# Reshaping a nanobody against NlpD

An arginine projects from a β-strand of the target, near leucines, an isoleucine and tyrosines. The target is the murein hydrolase activator NlpD from Gammaproteobacteria, possibly a single domain of it, and the binder is a nanobody. Every structure and binding outcome here is a computer prediction, not a measurement.

Target: MKPASGSQVGWRWPARGPLISTFRPKDPLRKGVDIAGQKGDSVLAAANGTVIYAGSALRGYGKLLIVKHNEEYLSAYAHNHKLLVKEGSEVKAGQRIAELGSSGTDRNKLHFEIRRNGQPVDPLAYLPRNP

Starting nanobody: QVQLVESGGGLVQAGGSLKVSCAASGRSLRYAVMAWFRQAPGKEREFVSGIDFTGRTRYADSVKGRFTISRDNTKNTVSLQMDSLKPEDTAVYYCAARDGGFWDGVGESSFDYWGQGTQVTVSS

Folding the sequences together gives this model.
């Protein structure tokens, strides 16, 4: 049984598009899900929170946002073309926070992670079954 | 462009305590993974402890419960408090850093910046 803390966050899908990669806990390149899209497509906050990182200094992520939702959960939004919010911003679930891109990777996609207590977890266990 | 300088090493009796610190200059490592490694004479360098930008810590089994890593982003430093020291803890202690933010099972080869080390000697 999954802990109740994740259900209190109110997760929603951060982008529309086909899943092209899914979570594999032992694969260092598969710490979340990849959602295909077009450059400039909306990237949405998956839940309410505060932006705790906005930049491109984390290796392998390109232009990246990290949103803290509570003391247990954060989410990461990688490979963006353009960031629309900055560190310290409060965001609401469904708010457009970035433009999808290919920064730090070889195609247009969103790489999306959920982390529980710092550990990557399968976003499909948290996101709604139907986007 | 980034320099890491360790300090606080020295000689201490078994059972004693020592704190080693690492100061970074050149740029802030607020979003980096910071770690301590050590190398005893004739042995390979081994992981001791690490801390990622969110504050999550990791420890080698041999030091768990005795060593505490911490970071101070305002001073751009990382420290290792070493309690209940044993002669087996005698080594040169190295500070290391990498960009990347999260502790995702990185090994020694993934660290970009290294200090020159500080000697810790634990006498019996």
């Amino acid at each position: 049984m999954k802990p109740a803390s994740g259900s209190q966050v109110g997760w929603r899908w951060p982008a529309r598009g086909p899943l092209i990669s899914t979570f594999r806990p032992k694969d260092p390149l598969r710490k979340g899900v990849d959602i295909a899209g077009q450059k400039g497509d909306s990237v949405l906050a998956a839940a309410n929170g505060t932006v705790i990182y906005a930049g491109s200094a984390l290796r392998g992520y390109g232009k990246l946002l990290i949103v803290k939702h509570n003391e247990e959960y954060l989410s990461a939004y990688a490979h963006n073309h353009k960031l629309l919010v900055k560190e310290g911003s409060e965001v609401k679930a469904g708010q457009r926070i970035a433009e999808l891109g290919s920064s730090g990777t070889d195609r247009n996609k969103l790489h999306f992670e959920i982390r529980r207590n710092g550990q990557p977890v399968d976003p499909l266990a948290y996101l709604p079954r139907n986007p | 462009q980034v320099q890491l300088v360790e300090s606080g090493g020295g000689l201490v009796q078994a059972g004693g305590s020592l704190k080693v610190s690492c100061a970074a200059s050149g740029r802030s490592l607020r979003y980096a993974v910071m770690a301590w490694f050590r190398q005893a004479p004739g042995k390979e360098r081994e992981f001791v402890s690490g801390i990622d930008f969110t504050g999550r810590t990791r420890y080698a089994d041999s030091v768990k419960g005795r060593f505490t890593i911490s970071r101070d982003n305002t001073k751009n430093t990382v420290s290792l408090q070493m309690d209940s020291l044993k002669p087996e803890d005698t080594a040169v202690y190295y500070c290391a850093a990498r960009d990347g933010g999260f502790w995702d099972g990185v090994g020694e080869s993934s660290f970009d910046y290294w200090g020159q080390g500080t000697q810790v000697t634990v006498s019996s």

Numbering runs sequentially along each chain and follows no antibody scheme. Substitutions are always in the binder, and each variant is built from and compared with the best design so far.

## Y31→S

Can serine replace Y31 in CDR1, which packs against target Y53 and hydrogen-bonds to target E87?

Result: The substitution is predicted to be harmful and is dropped. No reliable pose emerges. Serine keeps a hydroxyl but probably lacks the reach and surface of the ring.

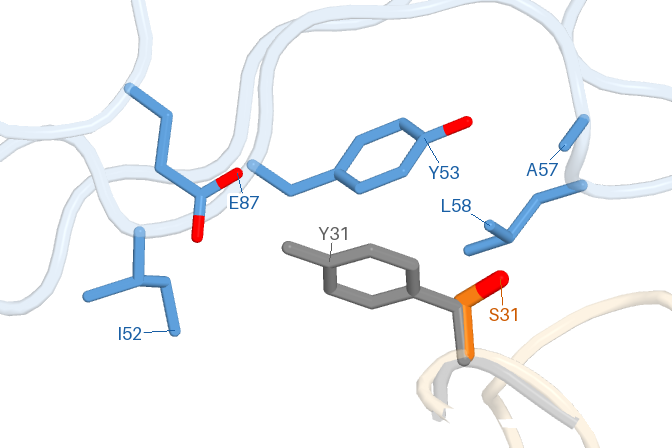
Y31→S laid onto the earlier pose near target Y53 and E87, with the old side chain gray, the new one orange and target residues blue. In every panel, a dashed line is a polar contact in that particular model; the discussion ignores those that don't recur across predictions.

## G101→N and F102→K

In CDR3, G101 grazes target L58, while F102 packs against target L58, I66, L74 and R115. What do asparagine and lysine do here?

Result: The pair is computed to be unfavorable and is discarded. The binder's placement becomes uncertain. Lysine may suit a greasy patch beside an arginine poorly, though the asparagine could also contribute.

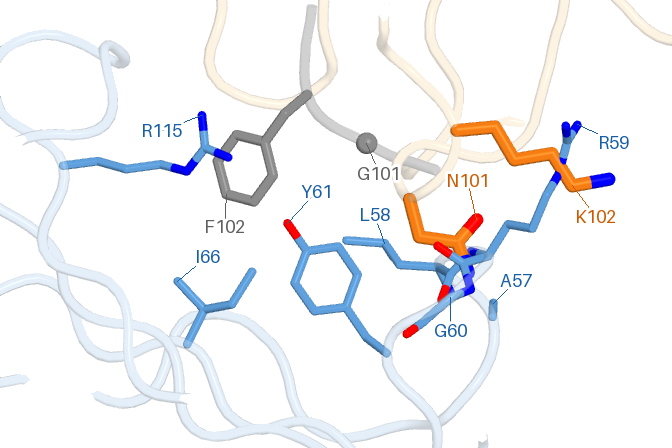
G101→N and F102→K laid onto the earlier pose near target L58, I66 and R115.

## Y31→R

Could arginine take over Y31's contacts with target Y53 and E87?

Result: Arginine is predicted to impair binding, so tyrosine stays. The model finds no convincing pose. Length and a charge complementary to target E87 apparently cannot replace ring packing.

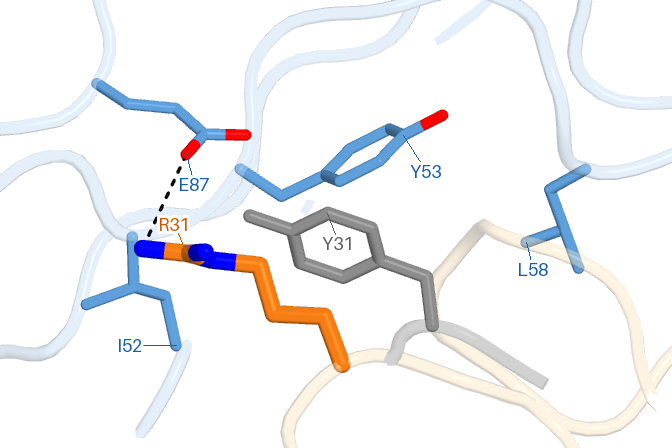
Y31→R near target Y53 and E87.

## R56→Y

R56 in CDR2 hydrogen-bonds to the backbone of target N117 and lies along the target's N117–G118–Q119 loop. How does tyrosine compare?

Result: The substitution is predicted to be helpful, giving a new best design so far. Y56 keeps the hydrogen bond and the packing on N117 and G118 but leaves Q119, while binder F53 gains contact with target Y53. A flat, rigid ring may lie well against the exposed backbone at a glycine.

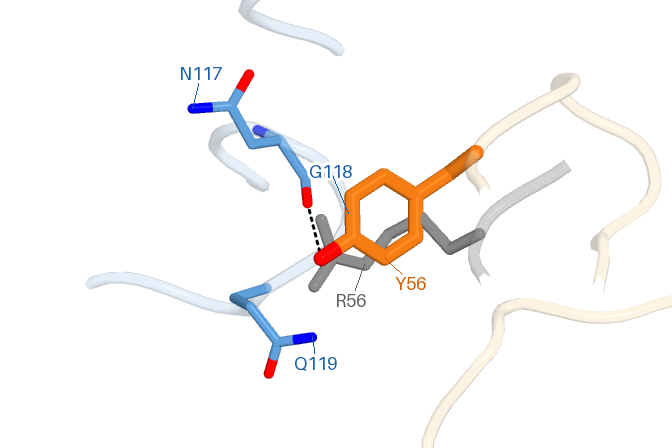
R56→Y beside target N117, G118 and Q119.

## D104→L

What happens when leucine replaces D104, the CDR3 residue that forms a salt bridge with target R115?

Result: The change is computed to be strongly unfavorable and is set aside. No dependable pose remains. In this design, the likely cost is leaving R115 without its polar partner.

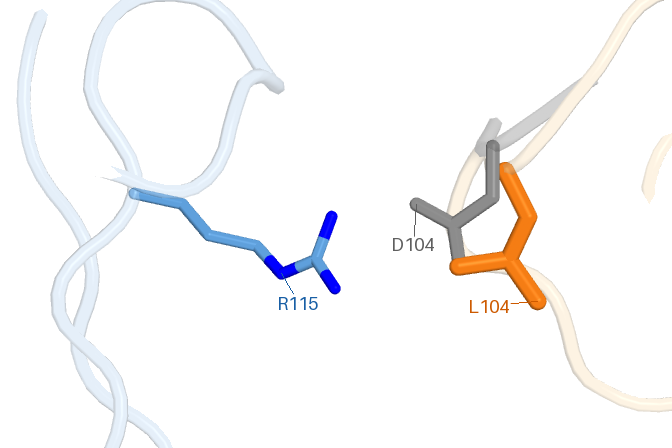
D104→L laid onto the earlier pose beside target R115.

## D104→Q

Can glutamine, polar but neutral, stand in for D104 opposite target R115?

Result: Glutamine is predicted to be harmful, though less so than leucine, and is not kept. The pose is again unresolved. An amide can hydrogen-bond, but the present CDR3 arrangement seems to rely on the charge.

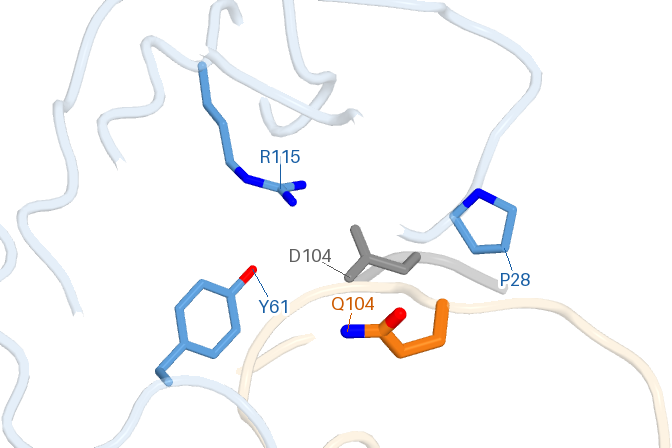
D104→Q near target P28, Y61 and R115.

## T54→V and F102→W

T54 in CDR2 rests on target I52 and L74, and F102 now touches target I66, L74, A76 and R115. What follows from valine and a larger ring?

Result: Together they are predicted to be harmless, with no clear gain, and neither is retained. V54 keeps threonine's contacts, while W102 adds target L58 and Y61 and loses A76. The patch appears to accept extra bulk without rewarding it.

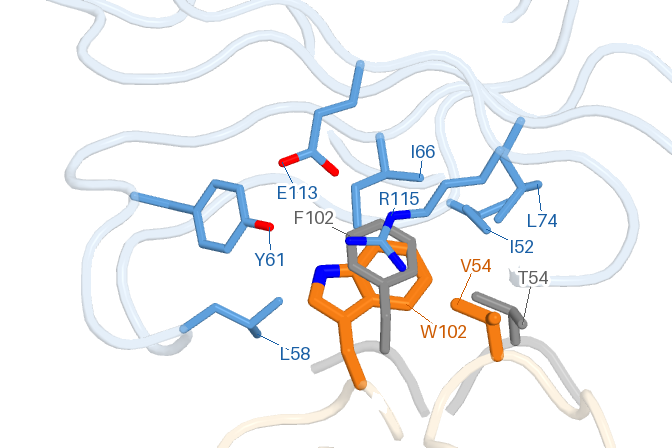
T54→V and F102→W among target I52, L58, Y61, I66, L74 and R115.

## F102→L

Does position 102 need a ring to pack against target I66, L74, A76 and R115?

Result: Leucine is computed to be neutral, and F102 stays for now. L102 touches only I66 and R115. Binder D104 loses its salt bridge to R115, but the backbone of binder W103 gains a hydrogen bond to it, perhaps in compensation. A ring seems optional.

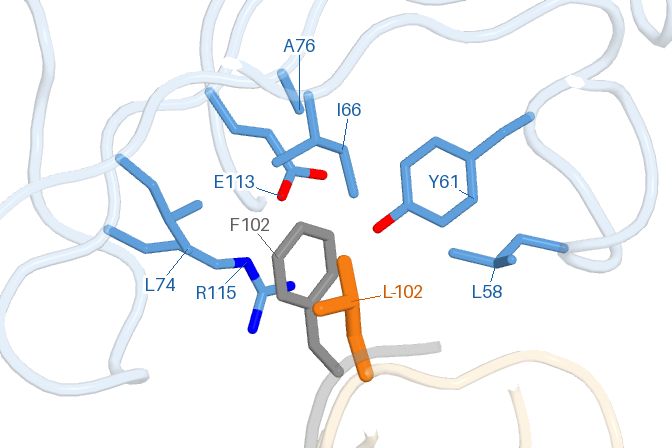
F102→L near target I66, L74, A76 and R115.

## F102→E

F102 sits against both hydrophobic target residues and R115. How does a negative charge fare there?

Result: Glutamate is predicted to impair binding severely and is rejected. The complex has no trustworthy pose. Burying a carboxylate near target I66 and L74 probably costs more than pairing with R115 could repay.

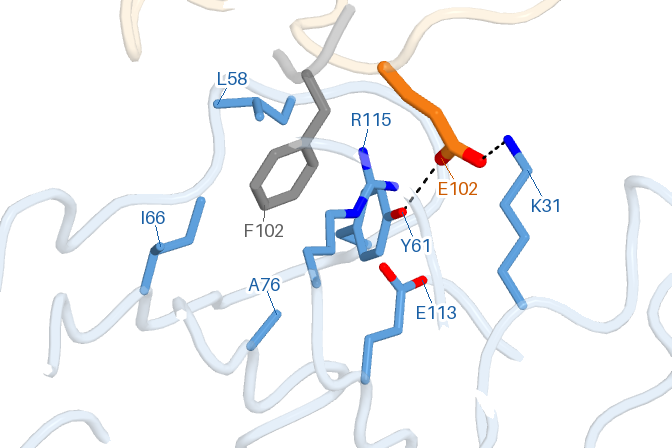
F102→E near target Y61, I66, E113 and R115.

## Y56→S, R58→Y, F102→L and S110→E

Y56 holds the target's N117 loop, binder R58 in CDR2 brushes target Q119, F102 covers the I66 patch, and S110 in CDR3 has no lasting contact. What does replacing them all do?

Result: This combination is computed to be unfavorable and goes no further. Its docking is uncertain. Since F102→L alone is tolerated, losing the Y56 ring is a plausible cause, but not an isolated one.

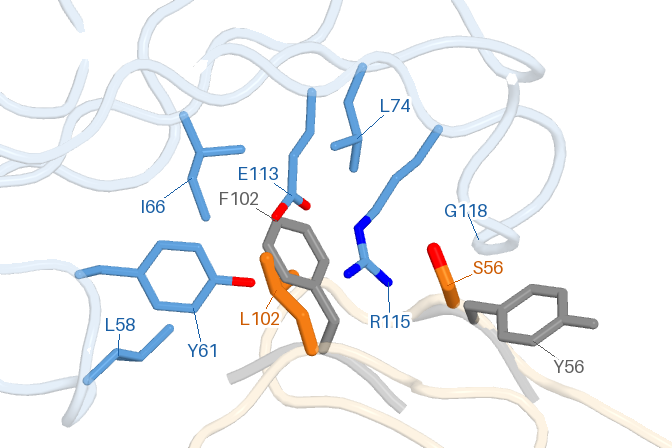
F102→L and Y56→S near target I66, L74, R115 and G118.

## Y31→H, Y56→T, G101→Y and D104→A

Y31 packs on target Y53, Y56 on the N117 loop, G101 skims target L58, and D104 pairs with target R115. Can these positions change together?

Result: The variant is predicted to be very harmful and is abandoned. No clear pose is found. Several contacts are disturbed at once, so no single substitution can be blamed.

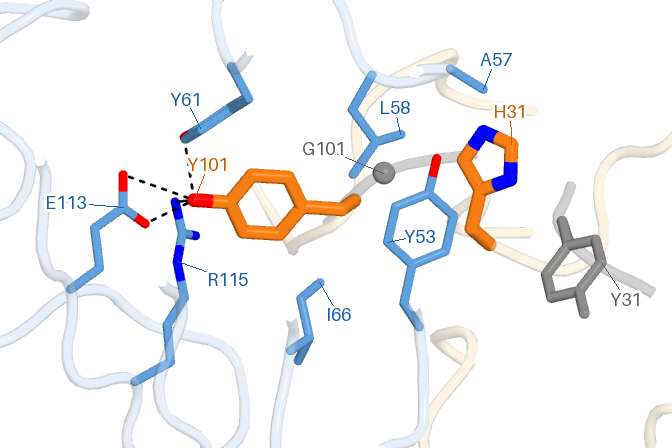
G101→Y and Y31→H near target Y53, A57, L58 and Y61.

## Y31→P, Y56→I, G100→D and D104→E

Y31, Y56 and D104 still meet target Y53, N117 and R115, and G100 in CDR3 lightly touches target L58. How does this set of replacements behave?

Result: A large impairment of binding is predicted, and the set is dropped. The model cannot place the binder reliably. Glutamate preserves the charge at 104, but lost tyrosine packing or altered loop shapes could outweigh that.

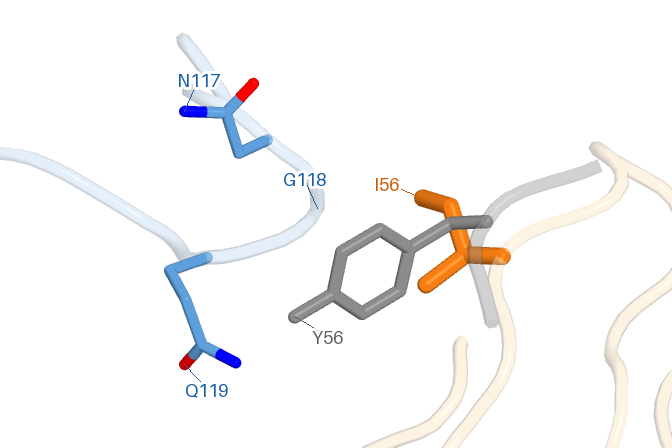
Y56→I beside target N117, G118 and Q119.

## R58→F and F102→L

Binder R58 only brushes target Q119, while F102 packs on target I66, L74, A76 and R115. What do phenylalanine and leucine do together?

Result: The pair is predicted to improve binding greatly and becomes the best design so far. F58 packs on target G118 and Q119, and L102 on target L58, Y61, I66 and R115. Binder Y56 gains target L74 and a hydrogen bond to the backbone of target E71, and binder D99 meets target R59. The salt bridges from binder R30 to target E87 and from D104 to R115 disappear.

Because F102→L alone is neutral, the gain probably comes from F58 covering the loop, either by itself or in concert with L102.

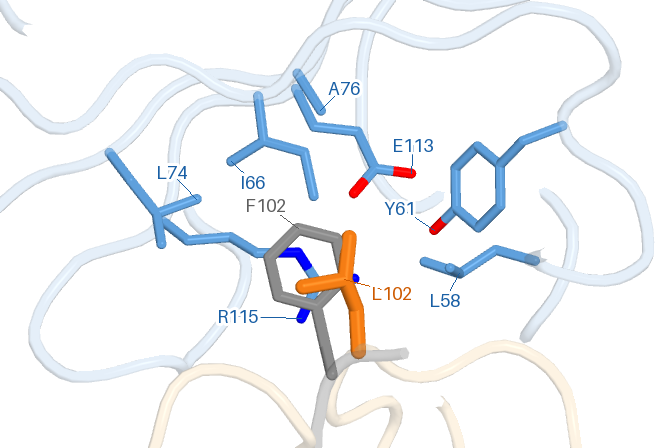
F102→L among target L58, Y61, I66 and R115.

## S110→Y

S110 makes no steady contact with the target. Does a tyrosine there matter?

Result: It is computed to be favorable and is carried forward. Y110 makes no steady contact either, so any effect is presumably indirect. Binder T54 gains target L74. At target R59, binder G100 forms a backbone-to-backbone hydrogen bond, D99 loses its packing, and the like-charged binder R98 comes close.

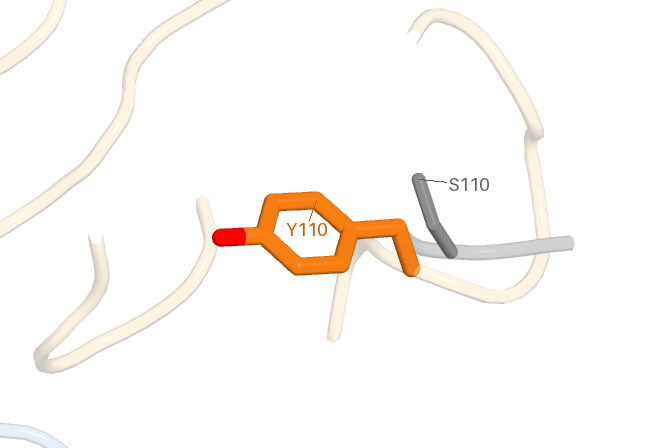
S110→Y, with no target residue near enough to draw.

## A32→Y, R98→D, D104→L and V106→T

A32 in CDR1 and V106 in CDR3 have no steady target contacts. R98 in CDR3 sits near target R59, and D104 now pairs with target K31. What does changing these together do?

Result: The set is predicted to be helpful and is kept. D98 forms a salt bridge with R59, and binder D99 adds packing, a salt bridge and a backbone-to-backbone hydrogen bond there. L104 packs on target P28 and K31, with a backbone hydrogen bond to K31. Y32 and T106 make no steady contact. Binder T54 loses target I52 and L74, and G100 loses its bond to R59.

Turning repulsion into attraction at R59 may help, though no substitution is isolated. Leucine at 104, predicted to be very harmful earlier, may be tolerated because the aspartate it replaces no longer pairs with R115.

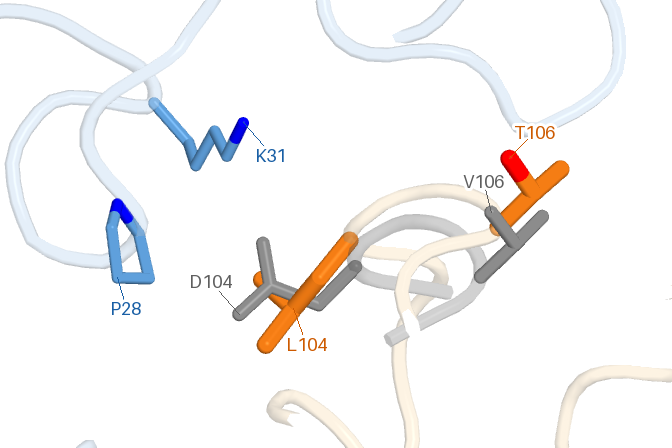
D104→L and V106→T, with target P28 and K31.

## The overall best design

The last variant is the overall best, with a confidently modelled interface and far better predicted binding than the start. It carries A32→Y, R56→Y, R58→F, R98→D, F102→L, D104→L, V106→T and S110→Y.

Final nanobody: QVQLVESGGGLVQAGGSLKVSCAASGRSLRYYVMAWFRQAPGKEREFVSGIDFTGYTFYADSVKGRFTISRDNTKNTVSLQMDSLKPEDTAVYYCAADDGGLWLGTGESYFDYWGQGTQVTVSS

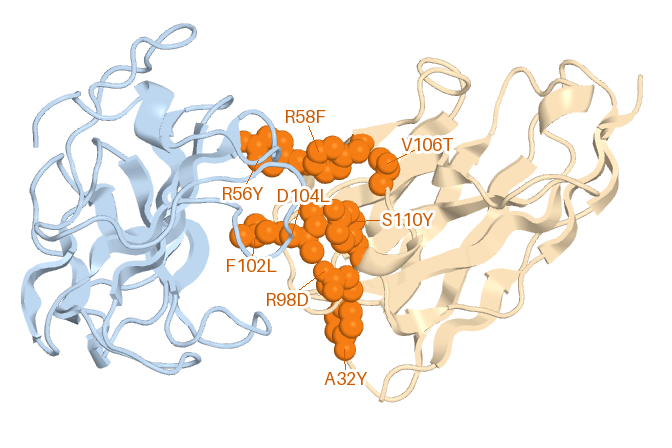
The final complex, with the target pale blue, the binder pale orange and side chains that differ from the start as orange spheres.

## What this target wants

The predictions favor aromatic rings at binder positions 31, 53, 56 and 58. Y31 and F53 cover target Y53 and L58, while Y56 and F58 lie along target N117 to Q119. Position 102 suits a hydrophobic side chain, aromatic or leucine, against target I66 and R115.

In the favored design, acidic residues at binder 98 and 99 meet target R59, and the backbone of binder W103 holds target R115. Binder L104 and Y110 both end up against target P28.

The predictions argue against charge at 102, serine or arginine at 31, and, less certainly, giving up the ring at 56. Position 104 depends on context: they discourage replacing its aspartate while it pairs with R115, but accept leucine once it faces target P28 and K31.